# Redesigning a minibinder against a PxKF domain-containing protein

The target was a PxKF domain-containing protein, with the sequence: MGPVLSGNNIDTSTVDSKSFTVNAKDLVGNTASDTVTYNVIYNFNGFFRPIDNLDSNNKLILNAVKAGSAIPAKLSLNGNQGLGIITPGFPKSSPISCDSNAVVDPVDETVIAGSSSLSYDATLDQYIYVWKTDKTWSNTCRQLNVKLIDGTIHVANFKFIK

The starting binder was: EELEEEEILYDENGKPFNEHDLYNKLYEIVGDDEIAEQLFVQLIIASERLEKELIARGVSPREARKLYIMAINGYIKYLEYIRRRR

Co-folded model of the target and the binder:
């Protein structure tokens, strides 16, 4: 007869990196413990129009937008998860090459306003973040980074036109 | 193609319709960042709800999308008219 196994209930009530401990005890009373880590993440869907994500080759599309416009970044997490879904310090954008879409500088732009720019609509099951862009970004390319509190990062690429 | 936004629709002036142009138009009309942002979000939500309802009633996705654009543009024209009368 093998070791006796026991463990805690698996916690899926909140998003985060979590652990589950399995305990074992053999017939003579020796004990062993092993901890398994796992991640609880949101069921993310998006970004929705007007943002285009991937082309037919699964490459990020450069969304052409007027510098200084406000872009609605829309997403769904399969239900209302509250407004505290975005990691502090995000959303933010970084310069990328317009030719290769590679990040060019590790630029920490001023964080686009906190959760006050985020709203949720229950009828559409949709979050909307209003991303206000800068007129001085004309003729440059940037990547928007939205990091959720589950640790996942969702990105979209933009080319800013005059 | 997985992208639902393959067709570009145009406004009454022959310009492509883009949701990201709306905020600055609203801000120009109302002159307040907080009010413009609230109107921007609510106008998009209301028009998307209309689009969804039309599809549920059997309107084609393409036609429902045109009515979505018309609702947004109609509201902007109304606000511009009111501004001229102030």
């Amino acid at each position: 007869m093998g070791p006796v196994l026991s463990g805690n209930n698996i916690d899926t009530s909140t998003v985060d990196s979590k652990s589950f401990t399995v305990n074992a005890k053999d017939l003579v009373g020796n004990t062993a413990s092993d901890t398994v880590t796992y991640n609880v993440i949101y069921n993310f869907n998006g970004f929705f129009r007007p943002i285009d994500n991937l082309d037919s080759n699964n490459k990020l599309i450069l969304n052409a937008v007027k510098a200084g416009s406000a872009i609605p970044a829309k997403l769904s997490l399969n239900g209302n998860q509250g407004l505290g879904i975005i990691t502090p310090g995000f959303p933010k954008s970084s310069p990328i090459s317009c030719d290769s879409n590679a990040v060019v500088d590790p630029v920490d732009e001023t964080v686009i306003a906190g959760s006050s720019s985020l709203s949720y609509d229950a009828t559409l099951d949709q979050y909307i973040y209003v991303w206000k862009t800068d007129k001085t970004w004309s003729n440059t390319c940037r990547q928007l980074n939205v990091k959720l509190i589950d640790g996942t990062i969702h990105v979209a690429n933009f080319k800013f036109i005059k | 193609e997985e992208l639902e936004e393959e067709e570009i629709l145009y406004d009454e002036n022959g310009k492509p319709f883009n949701e990201h142009d709306l905020y600055n138009k609203l801000y120009e009309i109302v002159g307040d960042d907080e009010i413009a942002e609230q109107l921007f979000v609510q106008l998009i939500i209301a028009s998307e709800r209309l689009e969804k309802e039309l599809i549920a009633r059997g309107v084609s996705p393409r036609e429902a999308r045109k009515l979505y654009i018309m609702a947004i543009n109609g509201y902007i024209k109304y606000l511009e008219y009111i501004r001229r009368r102030r």

All structures and effects on binding described here came from calculation, and none was measured in an experiment.

## Helix 2 beside the target's T123–L124 loop

The first variant made the replacement K52R in binder helix 2, where the lysine hydrogen-bonded to the backbone of target T123. Predicted affinity was essentially unchanged. The arginine bonded to the backbone of L124 instead and packed against that residue, probably trading one loop contact for another of similar value. The starting design remained the template, the best design so far and the one on which each new variant was built.

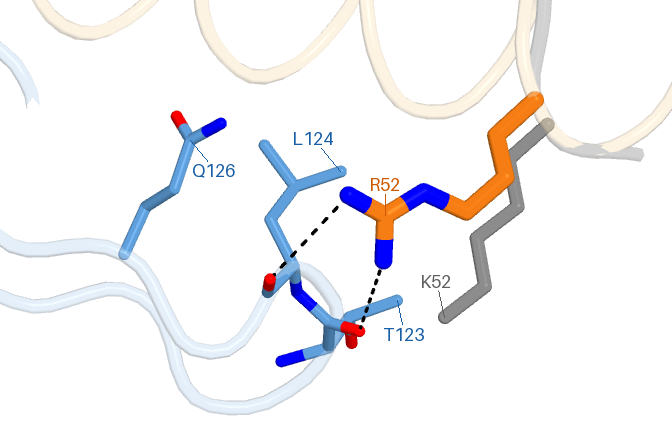
Binder replacement K52R near target T123, L124 and Q126, with the old side chain in gray, the new one in orange and target residues in blue. The close-ups each come from a single predicted structure, whose polar contacts are dashed; the description keeps to bonds found in a majority of the models.

E48R reversed a charge one helical turn away. The binder's glutamate formed salt bridges with target R49 and K74, lay against L124 and hydrogen-bonded to Q126. The variant ranked far worse and was dropped. No reliable binding pose emerged, so its contacts could not be read, but an arginine facing these positive target side chains would plausibly have turned attraction into repulsion.

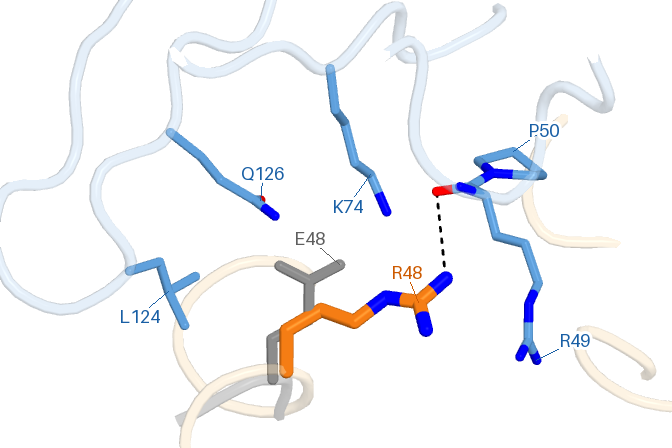
Binder replacement E48R with target R49, P50, K74, L124 and Q126.

## Helix 1 against target P50

H20Y + N73S changed two helices at once. In helix 1, H20 packed against target P50, V65 and I71 and made a backbone-to-backbone hydrogen bond with A70, while N73 in helix 3 had no persistent contact with the target. Predicted affinity was higher, and this variant became the template.

Y20 kept the packing, extended it to target P72 and hydrogen-bonded to the backbone of P50. The A70 bond was no longer seen, nor was a contact between binder Y68 and target R49. S73 had no lasting contact either. A larger ring filling a nonpolar patch, with a hydroxyl able to reach the backbone, seemed the likelier source of the gain, but neither replacement was tested alone.

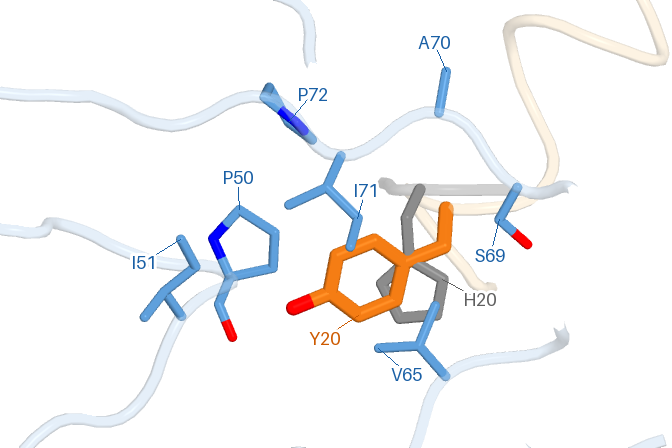
Binder replacement H20Y among target P50, V65, A70, I71 and P72.

E19Y placed a tyrosine at the neighboring position. In this template the binder's E19 simply rested against target P50, although in the starting design it had also formed salt bridges with target R49 and K74. The change was computed to be strongly unfavorable and was discarded. Y19 still lay against P50, and binder Y20 picked up the backbone bond to A70, so the contacts did not explain the size of the loss. Removing a negative charge near basic target residues may have contributed.

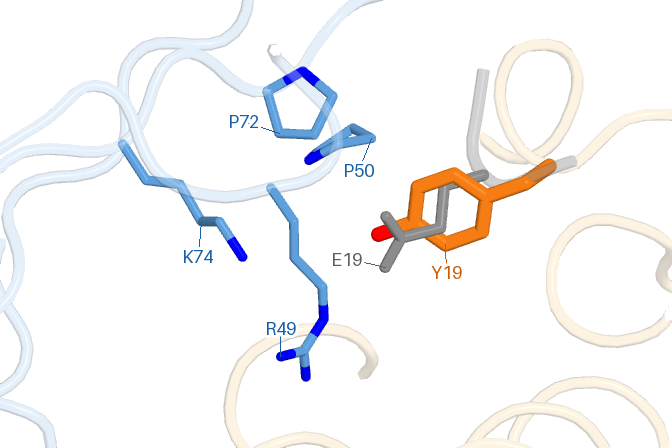
Binder replacement E19Y beside target R49, P50, P72 and K74.

## Helices 2 and 3 near target K74, D121 and R49

K52R was tried again on the template containing Y20, where the lysine still bonded to the backbone of target T123. It ranked about level and was not kept. This time the arginine packed against L124 without a hydrogen bond to the loop, while binder E37 gained one to the backbone of target S117. The T123 bond appeared to be dispensable.

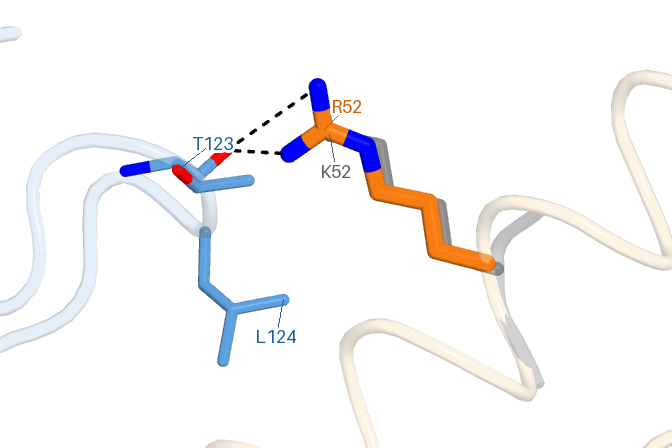
Binder replacement K52R next to target T123 and L124.

I44E put a charge in place of a binder isoleucine that packed against target P72. The modelled interaction got weaker, so I44 stayed. The glutamate formed a salt bridge with target K74 but gave up the proline contact. The new ion pair probably could not repay the lost nonpolar packing and the cost of drawing a carboxylate partly out of water.

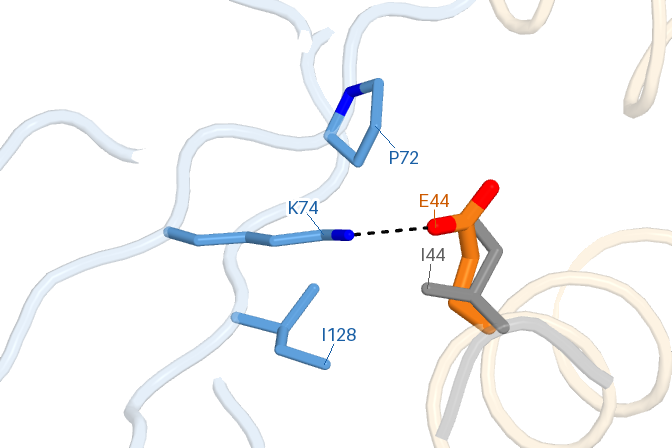
Binder replacement I44E with target P72, K74 and I128.

The next variant was R49D + R65N. The binder's own R49 formed a salt bridge with target D121 and packed against T123 and L124. Binder R65, in helix 3, lay against the target's R49 despite their like charges. The pair ranked worse and was set aside.

D49 kept the loop packing but brought a negative charge close to target D121, while N65 made only glancing contact with target R49. New salt bridges appeared from binder E12 to target K66 and from binder E48 to target R49. Repulsion at D121 was a reasonable suspect, though the two replacements could not be weighed separately.

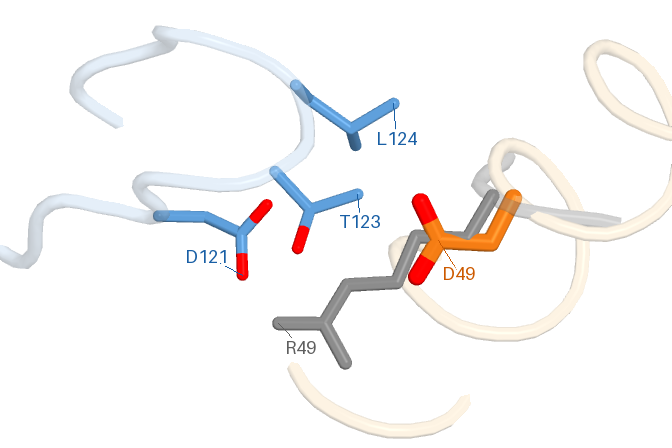
Binder replacement R49D facing target D121, T123 and L124.

R49M changed the same binder arginine alone, exchanging the partner of target D121 for a long, neutral side chain. Predicted affinity was much lower, and the arginine was retained. Methionine still packed against T123 and L124, but the salt bridge was gone, and binder I44 lost its contact with target P72. Both variants at this position suggested that packing was insufficient without the positive charge. The contacts left it unclear why methionine fared worse than aspartate, though R65N may have cushioned that earlier variant.

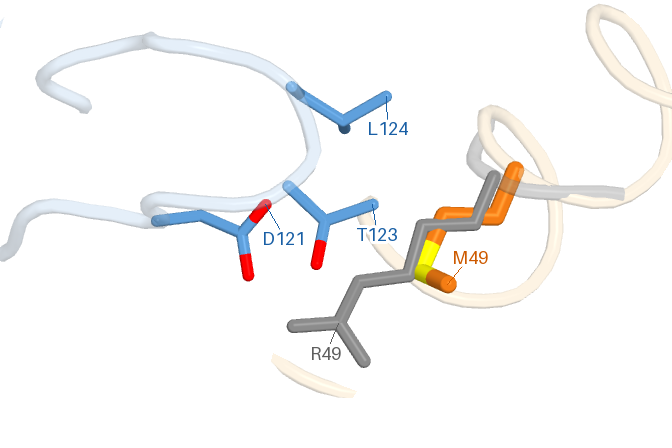
Binder replacement R49M facing target D121, T123 and L124.

## From target A70 and K132 across to L124

Y23R replaced a tyrosine in binder helix 1 that lay against target A70 and K132. The variant ranked far below the template and was rejected. It gave no dependable pose, so any explanation rested on the earlier structure. There, a flat ring suited the alanine methyl group and the hydrocarbon stem of the lysine, whereas arginine would probably have packed less well and brought a like charge near K132.

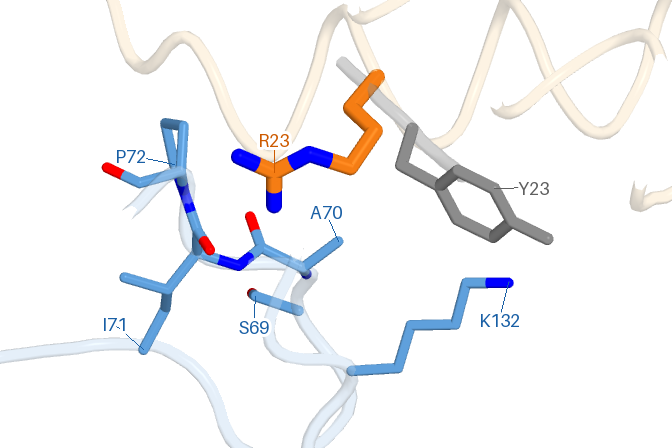
Binder replacement Y23R, overlaid on the template's pose, with target S69, A70, I71, P72 and K132.

I45F enlarged a side chain in binder helix 2 that touched target D121 and I128. This was computed to be favorable, and the variant became the template. The phenylalanine kept those contacts and spread onto S119, Y120, L124 and Q126. Binder I44 now also reached target I128, and binder E19 reached P72. The broad ring probably covered these strands and the loop between them more fully than the branched isoleucine could.

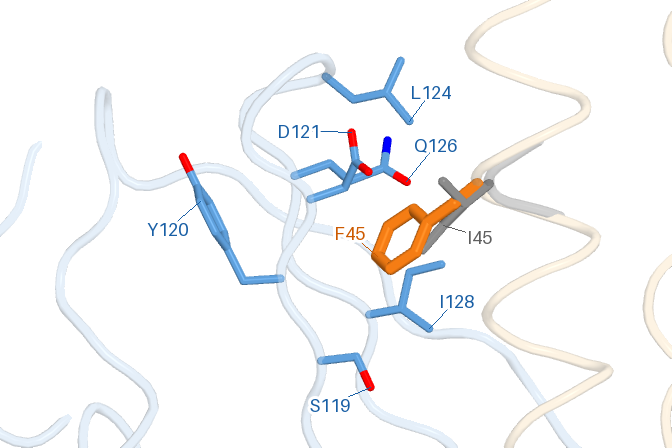
Binder replacement I45F against target S119, Y120, D121, L124, Q126 and I128.

With F45 in place, K52R was tested once more, the lysine still bonding to the backbone of target T123. Predicted affinity again hardly moved, and K52 remained. The arginine now hydrogen-bonded to the backbone of both T123 and L124 and packed against L124, while binder E37 bonded to target S117. Such bonds may have done little more than replace those the loop could make with water.

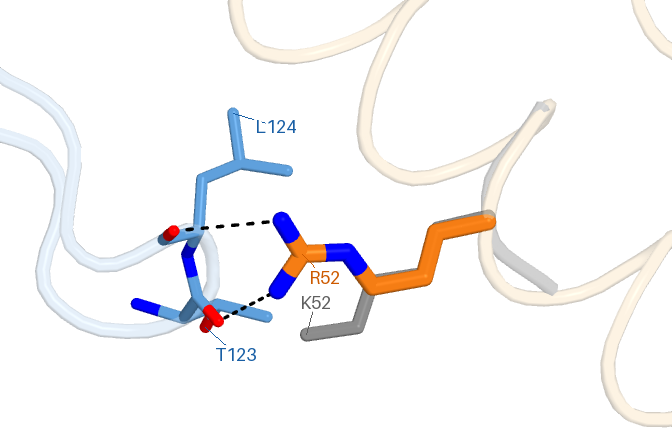
Binder replacement K52R alongside target T123 and L124.

Y23W offered a larger ring where the binder's tyrosine rested on target A70 and K132. The change was computed to be neutral and was not carried forward. Tryptophan touched the same residues and found no new partner. Together with Y23R, this suggested that the site valued an aromatic face but had no use for extra area.

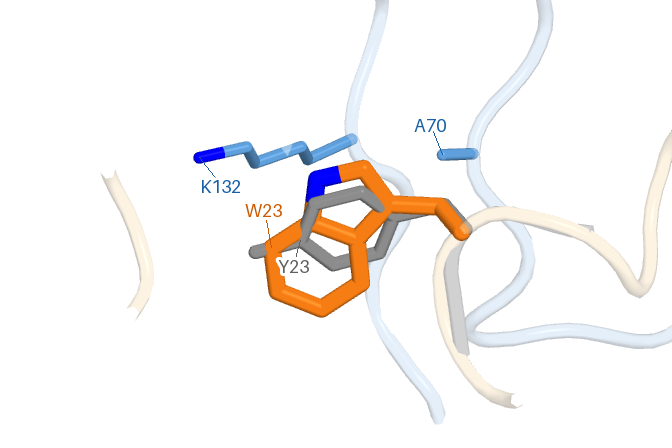
Binder replacement Y23W against target A70 and K132.

F45N + E48D shortened two side chains in binder helix 2. F45 covered the target surface from S119 to I128, while E48 paired with K74, packed against L124 and hydrogen-bonded to Q126. The modelled interaction was about as strong as before, and the template stood.

D48 preserved the glutamate's contacts. N45 packed only against target D121 and L124 but added a hydrogen bond to Q126. Elsewhere, binder E19 lost its salt bridge with K74, and binder I44 its contact with P72. The new hydrogen bond may have compensated for the reduced packing, or D48 may have offset a loss at position 45. Either way, a ring was not essential in this combination.

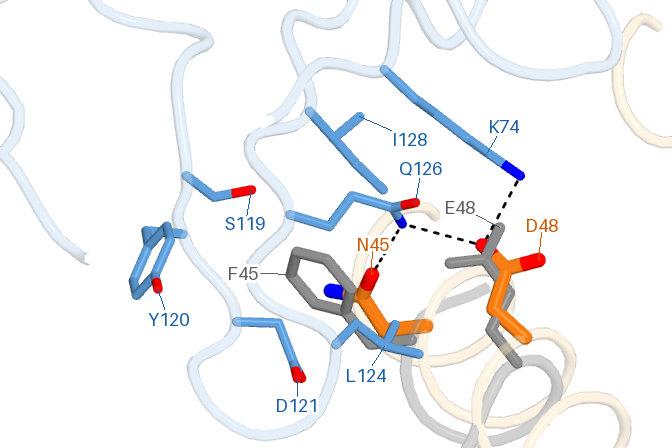
Binder replacements F45N + E48D with target K74, S119, Y120, D121, L124, Q126 and I128.

## Polar side chains in helices 1 and 2

N24L removed a binder amide that hydrogen-bonded to the backbone of target G68. The variant ranked alongside the template and was not adopted. Leucine could not make that bond and leaned on S69 instead, apparently an even exchange at this loop.

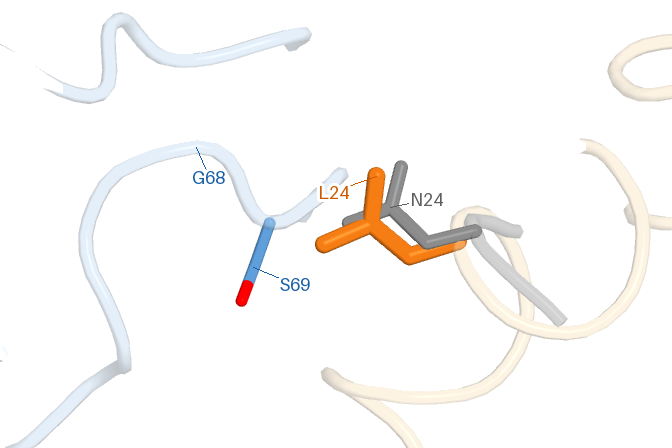
Binder replacement N24L beside target G68 and S69.

E19V returned to the binder glutamate in helix 1, which by now packed against target P50 and P72 and formed a salt bridge with K74. Predicted affinity was lower, so E19 was kept. Valine held on to P50 alone, and new contacts elsewhere, including a hydrogen bond from binder D21 to target S69, did not make up the difference. Since tyrosine had also been unfavorable, the negative charge probably mattered more than side-chain size.

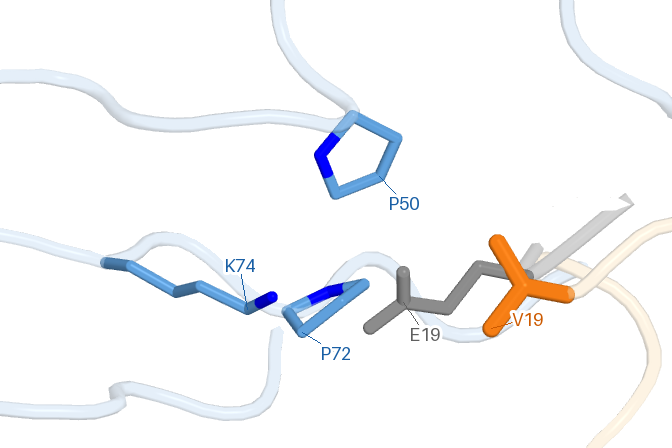
Binder replacement E19V near target P50, P72 and K74.

D33E lengthened an acidic side chain in binder helix 2 that formed a salt bridge with target K132. There was no appreciable change in predicted affinity, and the aspartate stayed. The glutamate only grazed K132, which suggested that this bridge contributed little, perhaps because binder E37 also paired with that lysine.

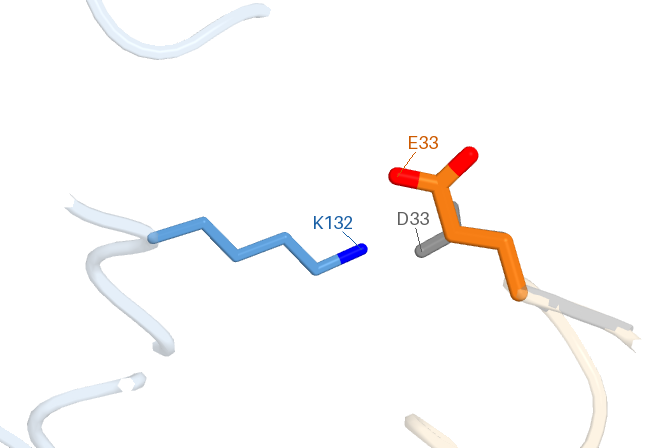
Binder replacement D33E next to target K132.

## The interface as a whole

The best design carried H20Y + I45F + N73S. It ranked far better than the starting design, and its interface was predicted with confidence.

Its sequence was: EELEEEEILYDENGKPFNEYDLYNKLYEIVGDDEIAEQLFVQLIFASERLEKELIARGVSPREARKLYIMAISGYIKYLEYIRRRR

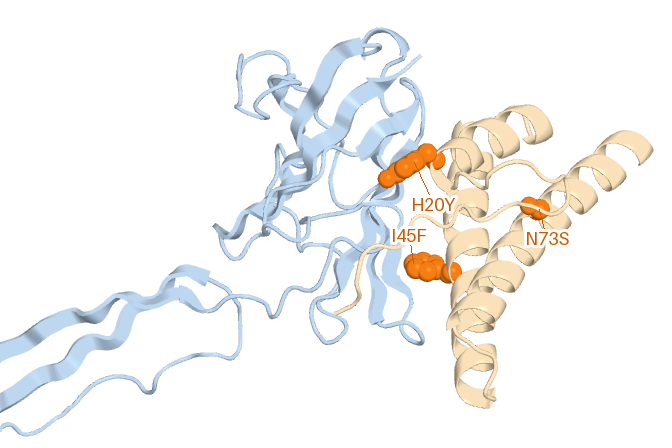
The final complex, with the target in pale blue, the binder in pale orange and the side chains that differ from the start as orange spheres.

The predictions favored a binder that laid rings and nonpolar side chains across the target's strands and adjoining loops. These included tyrosine at position 20 against target P50, V65, I71 and P72, with the caveat that it arrived alongside S73, and tyrosine or tryptophan at 23 against A70 and K132. Isoleucine was preferred to glutamate at 44, over target P72. Phenylalanine outdid isoleucine at 45, although asparagine paired with D48 did about as well. Binder F40 and E37 also lay in this interface, around target V130, but were never varied.

Around that packing, the predictions favored complementary charges: glutamate at binder position 19 and an acid at 48 toward target K74, and arginine at binder position 49 toward target D121. Positions 24, 33 and 52 tolerated the replacements tried without gaining from them. The changes computed to be most costly, and so the ones to avoid, were arginine at 23 or 48, tyrosine at 19 and methionine at 49.